The target is acyl-homoserine-lactone synthase from Pseudomonadota: MNVISGAAAELSSELFSKISSYRHKVFVETLQWKLETKDGAELDQFDHADTVYVVAQDNQGEVNGCARLLPTNQPYLLSEVFPQLLKGAAPPCTTEVWELSRFAAVDFSKKNETPLAQVSSSNAYQLLQASIDCAARRGAKRLITVSPIGIERWLLRGGFKAHRSGPPMLIDGHRIFACLIDV

The starting design is a 71-residue minibinder: SEEEFYNEISLKLSNLMRKIVDMIKKTKDPKKKKIAEDLLNQADAVIDSDDPKILEKVYKKVRKKFKKEFE

Predicted structure:
Amino acid sequence: MNVISGAAAELSSELFSKISSYRHKVFVETLQWKLETKDGAELDQFDHADTVYVVAQDNQGEVNGCARLLPTNQPYLLSEVFPQLLKGAAPPCTTEVWELSRFAAVDFSKKNETPLAQVSSSNAYQLLQASIDCAARRGAKRLITVSPIGIERWLLRGGFKAHRSGPPMLIDGHRIFACLIDV
Amino acid sequence: SEEEFYNEISLKLSNLMRKIVDMIKKTKDPKKKKIAEDLLNQADAVIDSDDPKILEKVYKKVRKKFKKEFE
């Protein structure tokens, strides 16, 4: 697992295209999320030149993991799309809290493995640690996420310090919550 | 309400799981470590359920055993 990170402007256009296609495969094709797409790419309004990405690649250069990081002193997914998850509390707005979104560690080259087996792999935890380290280098003390409730259990089993920023809510058939992770 | 009940019991079970994970890291006795791992697996099996009565049943069972063995 080879992990790199950087702002969109710091990544090659070829790698960025692979990230947007990987997100389409994971979130649209596999998870069936109702997201806007164009020509097999999944991008939204939070994907801009200054957006920070953490990308995992195999030895052939194929993307097998991704994460997106946004400082909360700029618009981010929780504050703009899911503020109800905070039950009226003000969303974080500080360079010390960054949002982690579009996190996935599915390796599509492993056709003989179930998605559950891949979620339990050390690669997913390595990608999360790399994302935390990247955010820390940029000044973060905490990450905030919008996640399915099962991610809380996964974080705890991996030894990460996770806290609910509000109760879970049913949104489009999934129990989703705002989660804080210590950096 | 039923939503409030779900949220309360879900949080209690999540907090108990965190205590169990911390105990697994601290415990050097293999027998106690296995007991804690089994308790974690029982909680893990139900944490995603939409039925708060199932969550409450498992929470009470795991909480009781955890208290007996580690508190």
């Amino acid at each position: 697992m080879n992990v790199i990170s950087g702002a969109a402007a710091e990544l090659s256009s070829e790698l960025f295209s692979k990230i947007s296609s990987y997100r389409h495969k994971v979130f649209v094709e596999t998870l069936q999320w109702k997201l806007e797409t164009k020509d097999g790419a999944e991008l939204d309004q939070f994907d801009h030149a200054d957006t920070v990405y953490v990308v995992a690649q195999d030895n052939q250069g194929e993307v097998n993991g991704c994460a997106r990081l946004l400082p909360t002193n700029q618009p981010y997914l929780l504050s703009e799309v899911f503020p109800q998850l905070l039950k009226g509390a003000a969303p974080p707005c500080t360079t010390e809290v960054w949002e982690l979104s579009r996190f996935a560690a599915v390796d599509f080259s492993k056709k003989n493995e179930t998605p559950l087996a891949q979620v339990s792999s050390s690669n997913a935890y390595q990608l999360l640690q790399a994302s935390i380290d990247c955010a820390a280098r940029r000044g973060a003390k905490r990450l905030i996420t919008v996640s399915p409730i099962g991610i809380e259990r996964w974080l705890l089993r991996g030894g990460f310090k996770a806290h609910r920023s509000g109760p879970p809510m049913l949104i489009d058939g999934h129990r989703i919550f705002a989660c804080l992770i210590d950096v | 309400s039923e939503e409030e009940f779900y949220n309360e019991i879900s949080l209690k079970l999540s907090n108990l799981m965190r205590k169990i994970v911390d105990m697994i890291k601290k415990t050097k006795d293999p027998k106690k470590k296995k007991i804690a791992e089994d308790l974690l697996n029982q909680a893990d099996a139900v944490i995603d359920s939409d039925d708060p009565k199932i969550l409450e049943k498992v929470y009470k069972k795991v909480r009781k055993k955890f208290k007996k063995e580690f508190e």

The site centers on a target helix carrying E152, R153, L156 and R157, and on the strand around R164. The binder's first helix lies across both, while its second helix and the following loop offer D44, D48 and D50 to the target's R153 and R175. Nothing here is measured: every structure and every effect on binding is a prediction. Each mutant is built on the running best and compared with it.

## D48N

D48N ranks lower than the starting design. The binder's loop aspartate forms a salt bridge with the target's R153, whereas the asparagine mutant cannot be placed reliably. The two side chains are similar in size, which suggests that the charge matters.

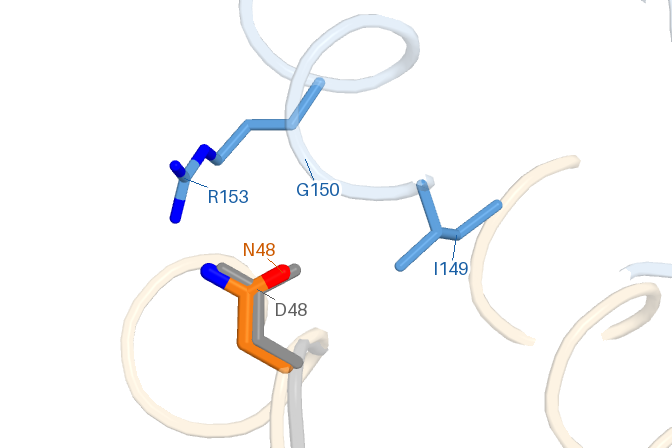
D48N overlaid on the earlier pose near the target's I149, G150 and R153, with the old side chain gray, the new one orange and target residues blue. These views use one predicted model apiece and draw its polar contacts as dashes; the text follows the consensus of the predictions, so the two can differ.

## L11R

L11R is predicted to stabilize the complex and becomes the running best. In the first helix, leucine rests against the target's R164; arginine instead lies against H163 and hydrogen-bonds to it. The binder shifts, its Y6 leaving the target's R175 for R164 and G166, while its S10 loses a hydrogen bond and M17 leaves the target's R153. The benefit may owe as much to this reseating as to arginine's own contact.

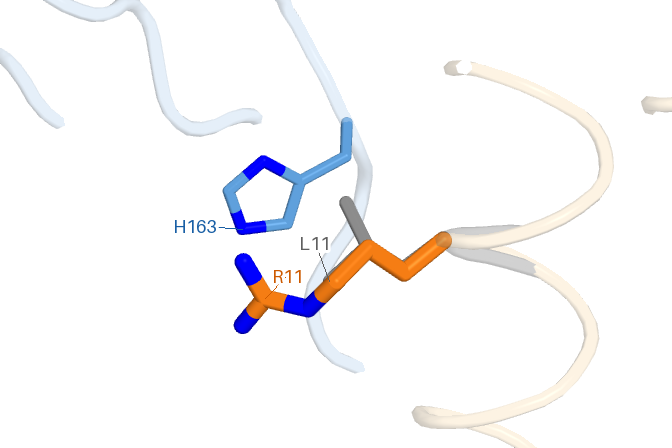
L11R beside the target's H163, with the old binder overlaid on the new pose.

## S14Q+K25R

S14Q+K25R ranks far lower. Both positions lie in the first helix, where S14 hydrogen-bonds to the target's E152 and K25 only grazes R157 through G159. No dependable pose emerges for the mutant. Glutamine may be too long for the serine's place, but the swaps cannot be judged separately.

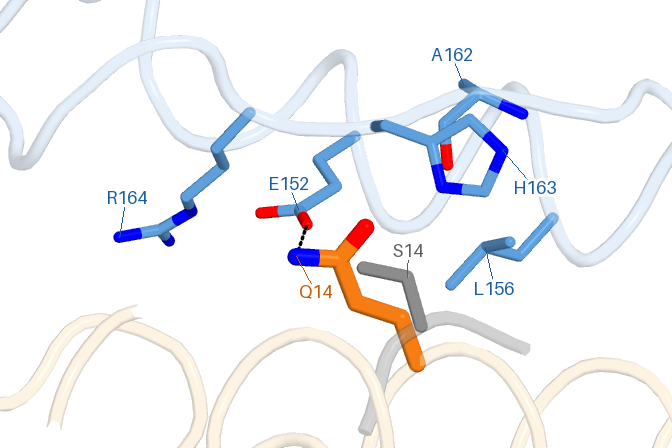
S14Q among the target's E152, L156, H163 and R164.

## D50F

D50F is predicted to destabilize the complex greatly. In the running best, this loop aspartate sits against the target's P167. An aromatic ring can stack on proline, yet the mutant's placement is uncertain, leaving no new contacts to interpret.

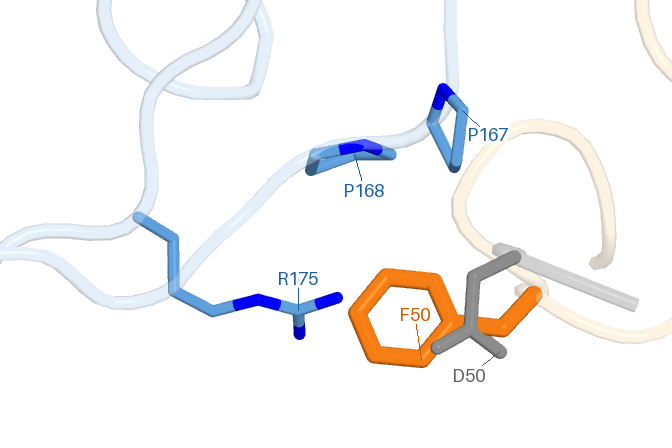
D50F near the target's P167, P168 and R175.

## E3P

E3P ranks higher and is kept. Both side chains touch the target's K87. Elsewhere, the binder's K25 gains a hydrogen bond to the backbone of the target's R157, and the backbone of its D48 gains one to R175. Proline is often tolerated in a helix's first turn and may steady this end of the binder.

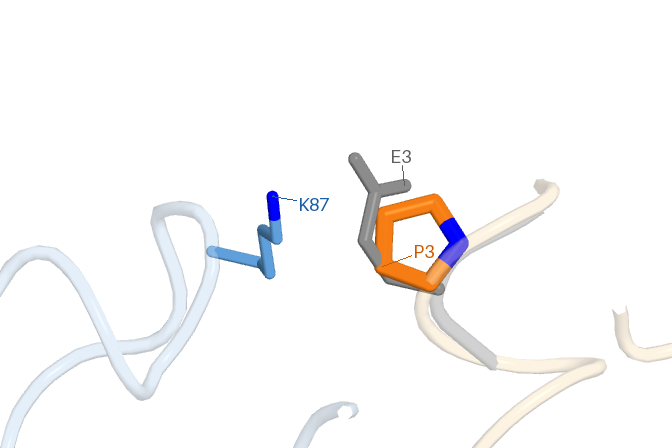
E3P beside the target's K87.

## D44E

D44E is predicted to stabilize the complex, so it joins the running best. Like aspartate, this second-helix glutamate lies against the target's R153, but it adds a salt bridge to R157. The extra methylene probably brings the charge within reach. The binder's L40 and I47 also gain packing, although K25 loses its new hydrogen bond.

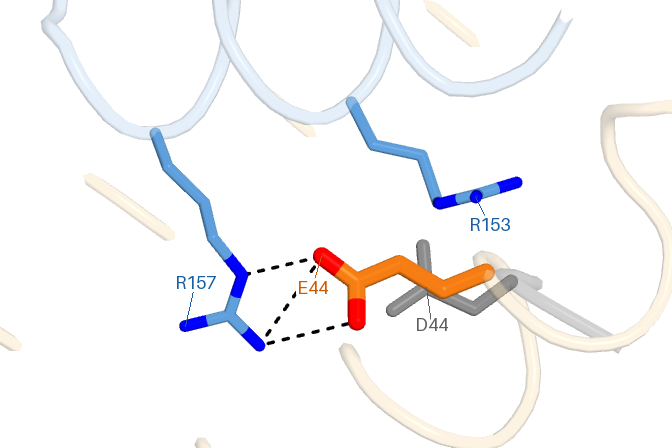
D44E with the target's R153 and R157.

## N41Y

With N41Y, the design ranks lower. The second-helix asparagine only brushes the target's R157, and tyrosine finds no lasting partner. The larger side chain apparently adds bulk without adding interface.

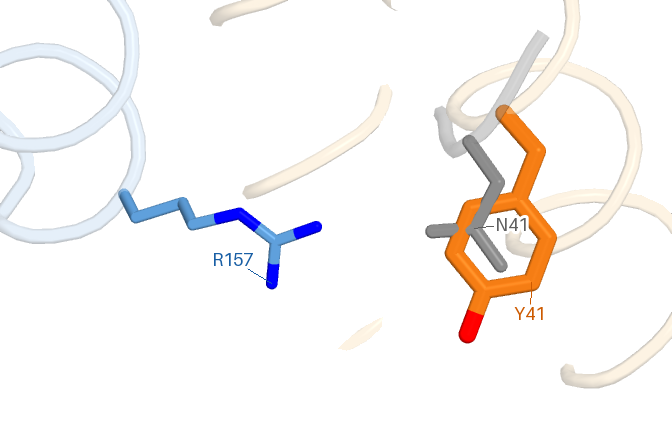
N41Y near the target's R157.

## D50Y

D50Y is predicted to destabilize the complex. The loop residue's contact moves from the target's P167 to P168, and the binder's R11 comes near the like-charged R142 of the target. Both aromatic swaps here fare poorly, suggesting that bulk or loss of negative charge is costly.

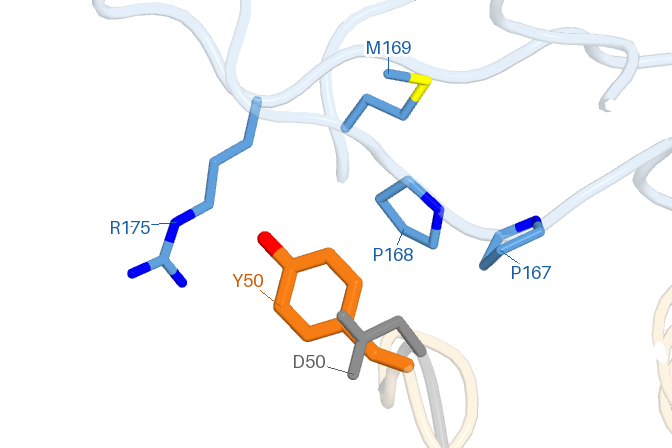
D50Y beside the target's P167, P168, M169 and R175.

## S49F

The S49F mutant ranks lower. This loop position stays marginal: serine skims the target's R164 and P168, and phenylalanine skims P167. The binder's K25 regains its hydrogen bond, but Y6 and S10 lose their packing against the target's R164, as does L40 against R157. The cost therefore seems indirect.

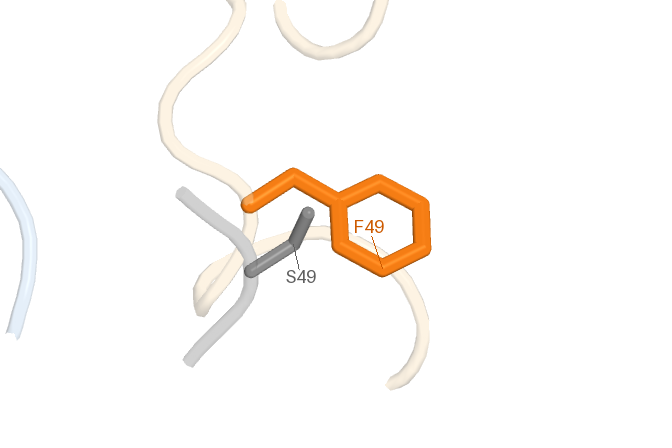
S49F, with no target residue near enough to be drawn.

## S14R+D48I

Together, S14R+D48I are predicted to destabilize the complex severely. At binder position 14, a salt bridge replaces the hydrogen bond to the target's E152, and arginine touches L156 but also approaches the positive R164. At position 48, isoleucine packs against I149 and R153 but forfeits salt bridges to R153 and R164. The pose shifts as well. The new ion pair probably cannot repay the repulsion and the lost pairs, though neither swap is isolated.

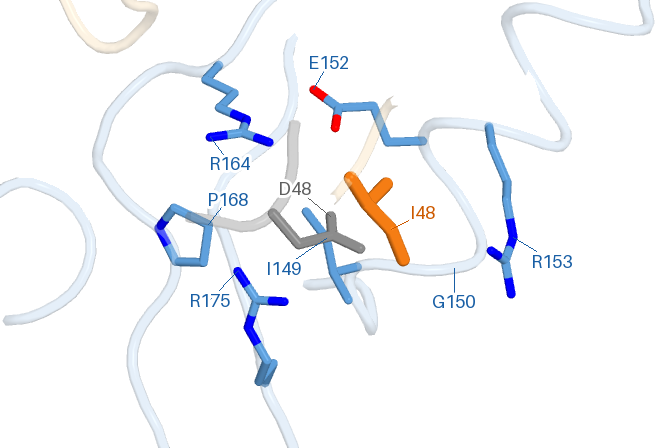
D48I amid target residues including I149, R153, R164 and R175.

## R18Y+I47L

R18Y+I47L ranks higher, and both swaps carry forward. In the first helix, arginine touches the target's K161, while tyrosine spreads across G159, F160 and K161. In the binder's loop, leucine preserves isoleucine's packing against E152 and R153 and its backbone hydrogen bond to R164, and adds packing against R164. Broader contact and less positive charge beside a lysine could both help, but the credit cannot be divided.

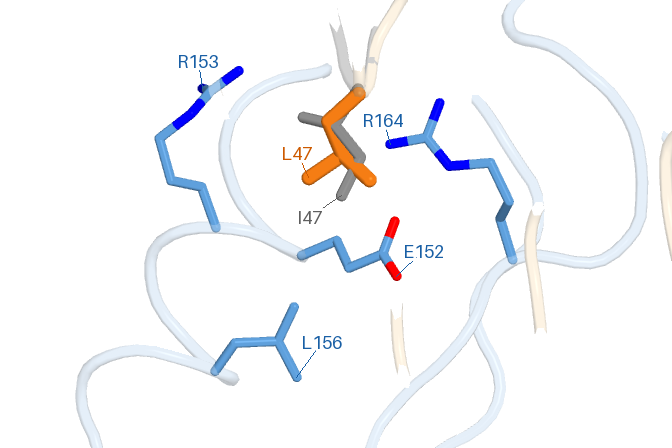
I47L among the target's E152, R153, L156 and R164.

## L47F

L47F ranks far lower. Phenylalanine retains the backbone hydrogen bond and the contacts with the target's E152 and R153, but no longer packs against R164. The binder's S14 switches its hydrogen bond from E152 to H163, and its Y18 leaves G159. The ring may be too large to fit without disturbing its neighbors.

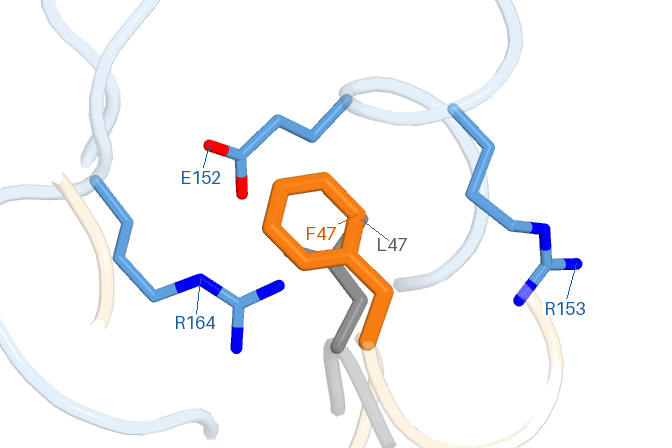
L47F with the target's E152, R153 and R164.

## L40F

L40F leaves the ranking essentially unchanged and is not kept. In the second helix, leucine touches the target's R157, and phenylalanine reaches L156 too. The binder's Y6 gains a hydrogen bond and its E44 a salt bridge, so the contacts alone do not explain the flat result.

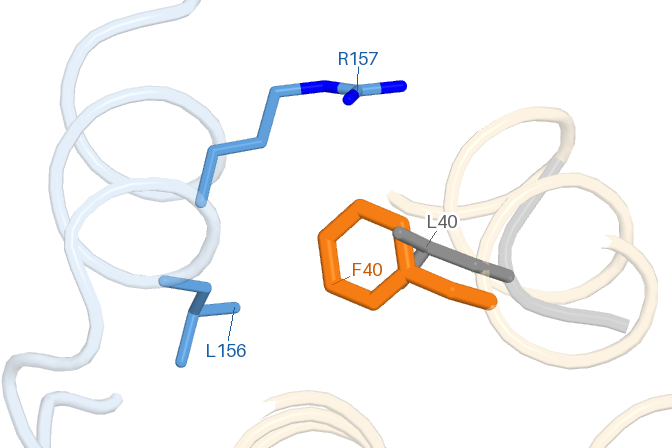
L40F beside the target's L156 and R157.

## D50E+L55K

D50E+L55K is predicted to stabilize the complex and becomes the running best. Binder position 50 trades packing against the target's P167 for a glancing contact with P168. In the third helix, L55 has no steady partner, while lysine sits near the target's positive R164. Neither change looks helpful, and the binder's V21 and D48 each lose a contact. Its E44 does gain a salt bridge to the target's R153, a possible indirect explanation.

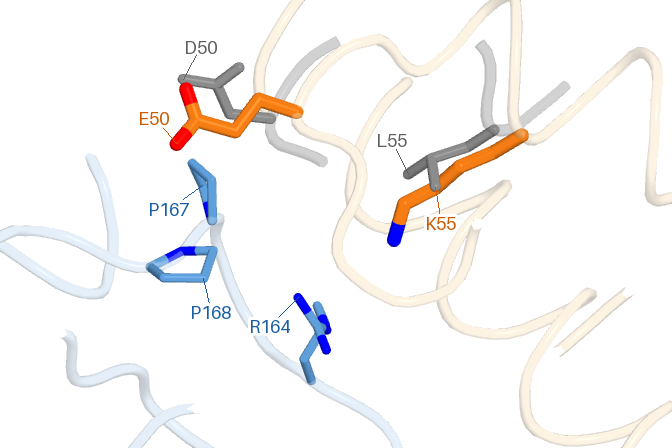
D50E+L55K near the target's R164, P167 and P168.

## S14Q+D48E

S14Q+D48E ranks far lower. Beforehand, the binder's S14 hydrogen-bonds to the target's E152, and its D48 bridges R153 and R164; afterward, no pose can be trusted. Both swaps lengthen a side chain without changing its charge, pointing to a problem of fit. S14Q also appears in an earlier low-ranking pair, so D48E need not be responsible.

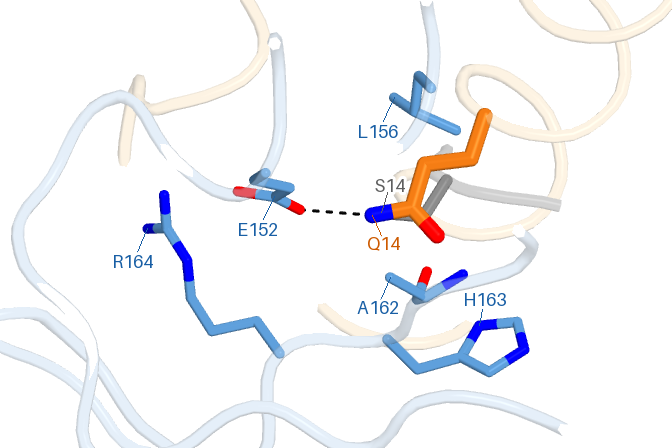
S14Q with the target's E152, L156, A162, H163 and R164.

## K25Y+D48W

The prediction for K25Y+D48W is a strongly destabilized complex. The binder's K25 has only slight contact with the target's G158 and G159, whereas D48 sits against I149 and pairs with R153 and R164. The mutant has no reliable placement. Losing the aspartate is the likelier cause, though tyrosine may contribute.

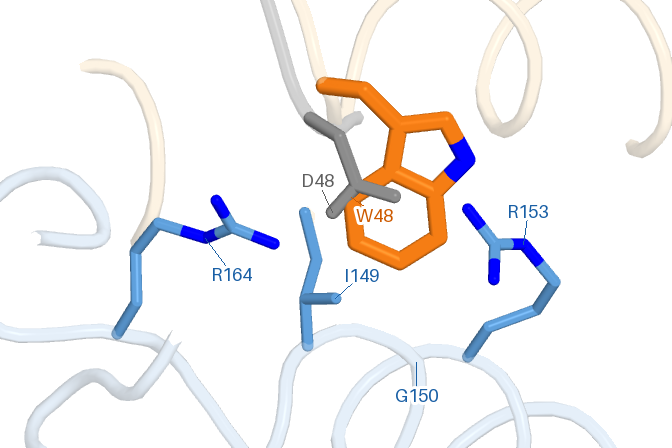
D48W overlaid on the earlier pose, near the target's I149, G150, R153 and R164.

## D48M

D48M ranks far lower. Methionine maintains the packing against the target's I149, and the binder's V21 regains contact with R157, but the salt bridges to R153 and R164 vanish. This single swap suggests that hydrophobic contact cannot substitute for the carboxylate.

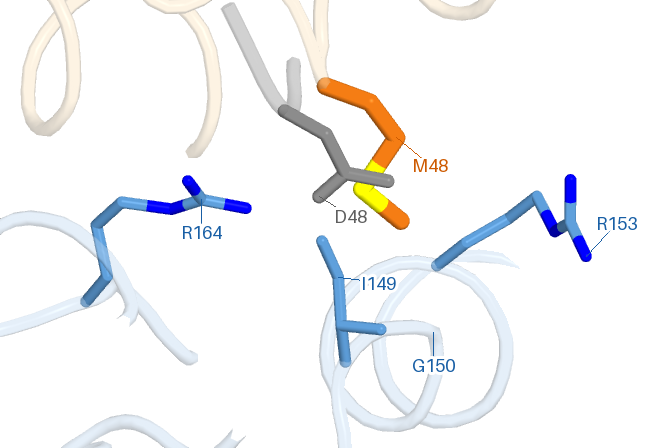
D48M among the target's I149, G150, R153 and R164.

## What the target wants

The overall best carries E3P+L11R+R18Y+D44E+I47L+D50E+L55K. It ranks far higher than the start, and its interface is predicted with confidence.

Its sequence is: SEPEFYNEISRKLSNLMYKIVDMIKKTKDPKKKKIAEDLLNQAEAVLDSEDPKIKEKVYKKVRKKFKKEFE

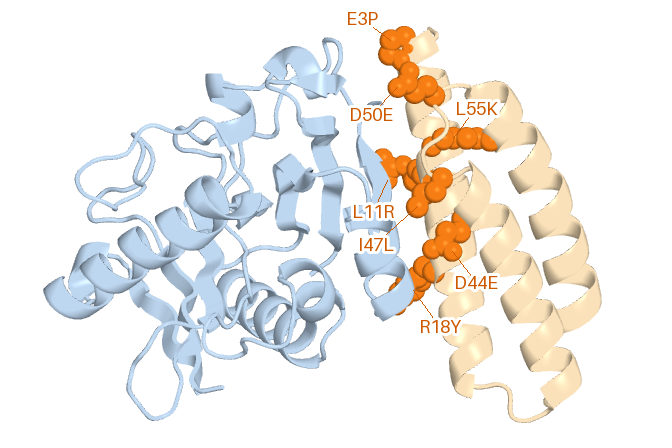
The whole final complex, with the target pale blue, the binder pale orange and side chains that differ from the start as orange spheres.

The predictions favor acidic side chains facing the target's R153, R157 and R164. On the binder, that means glutamate at 44 for reach and aspartate at 48, where every replacement, alone or paired, ranks lower. Between them, position 47 suits an aliphatic residue such as leucine better than phenylalanine.

Along the binder's first helix, the favored design keeps a small hydrogen-bonding serine at 14 for the target's E152, though alternatives are tested only in pairs. Arginine at 11 meets H163, tyrosine at 18 covers G159 through K161, and the binder's unvaried Y6 and N7 lie along R164 through P167. Proline is favored at binder position 3.

The predictions argue against aromatic residues at binder position 41 and throughout the loop from 47 to 50, and above all against trading the salt bridges of D48 for hydrophobic packing.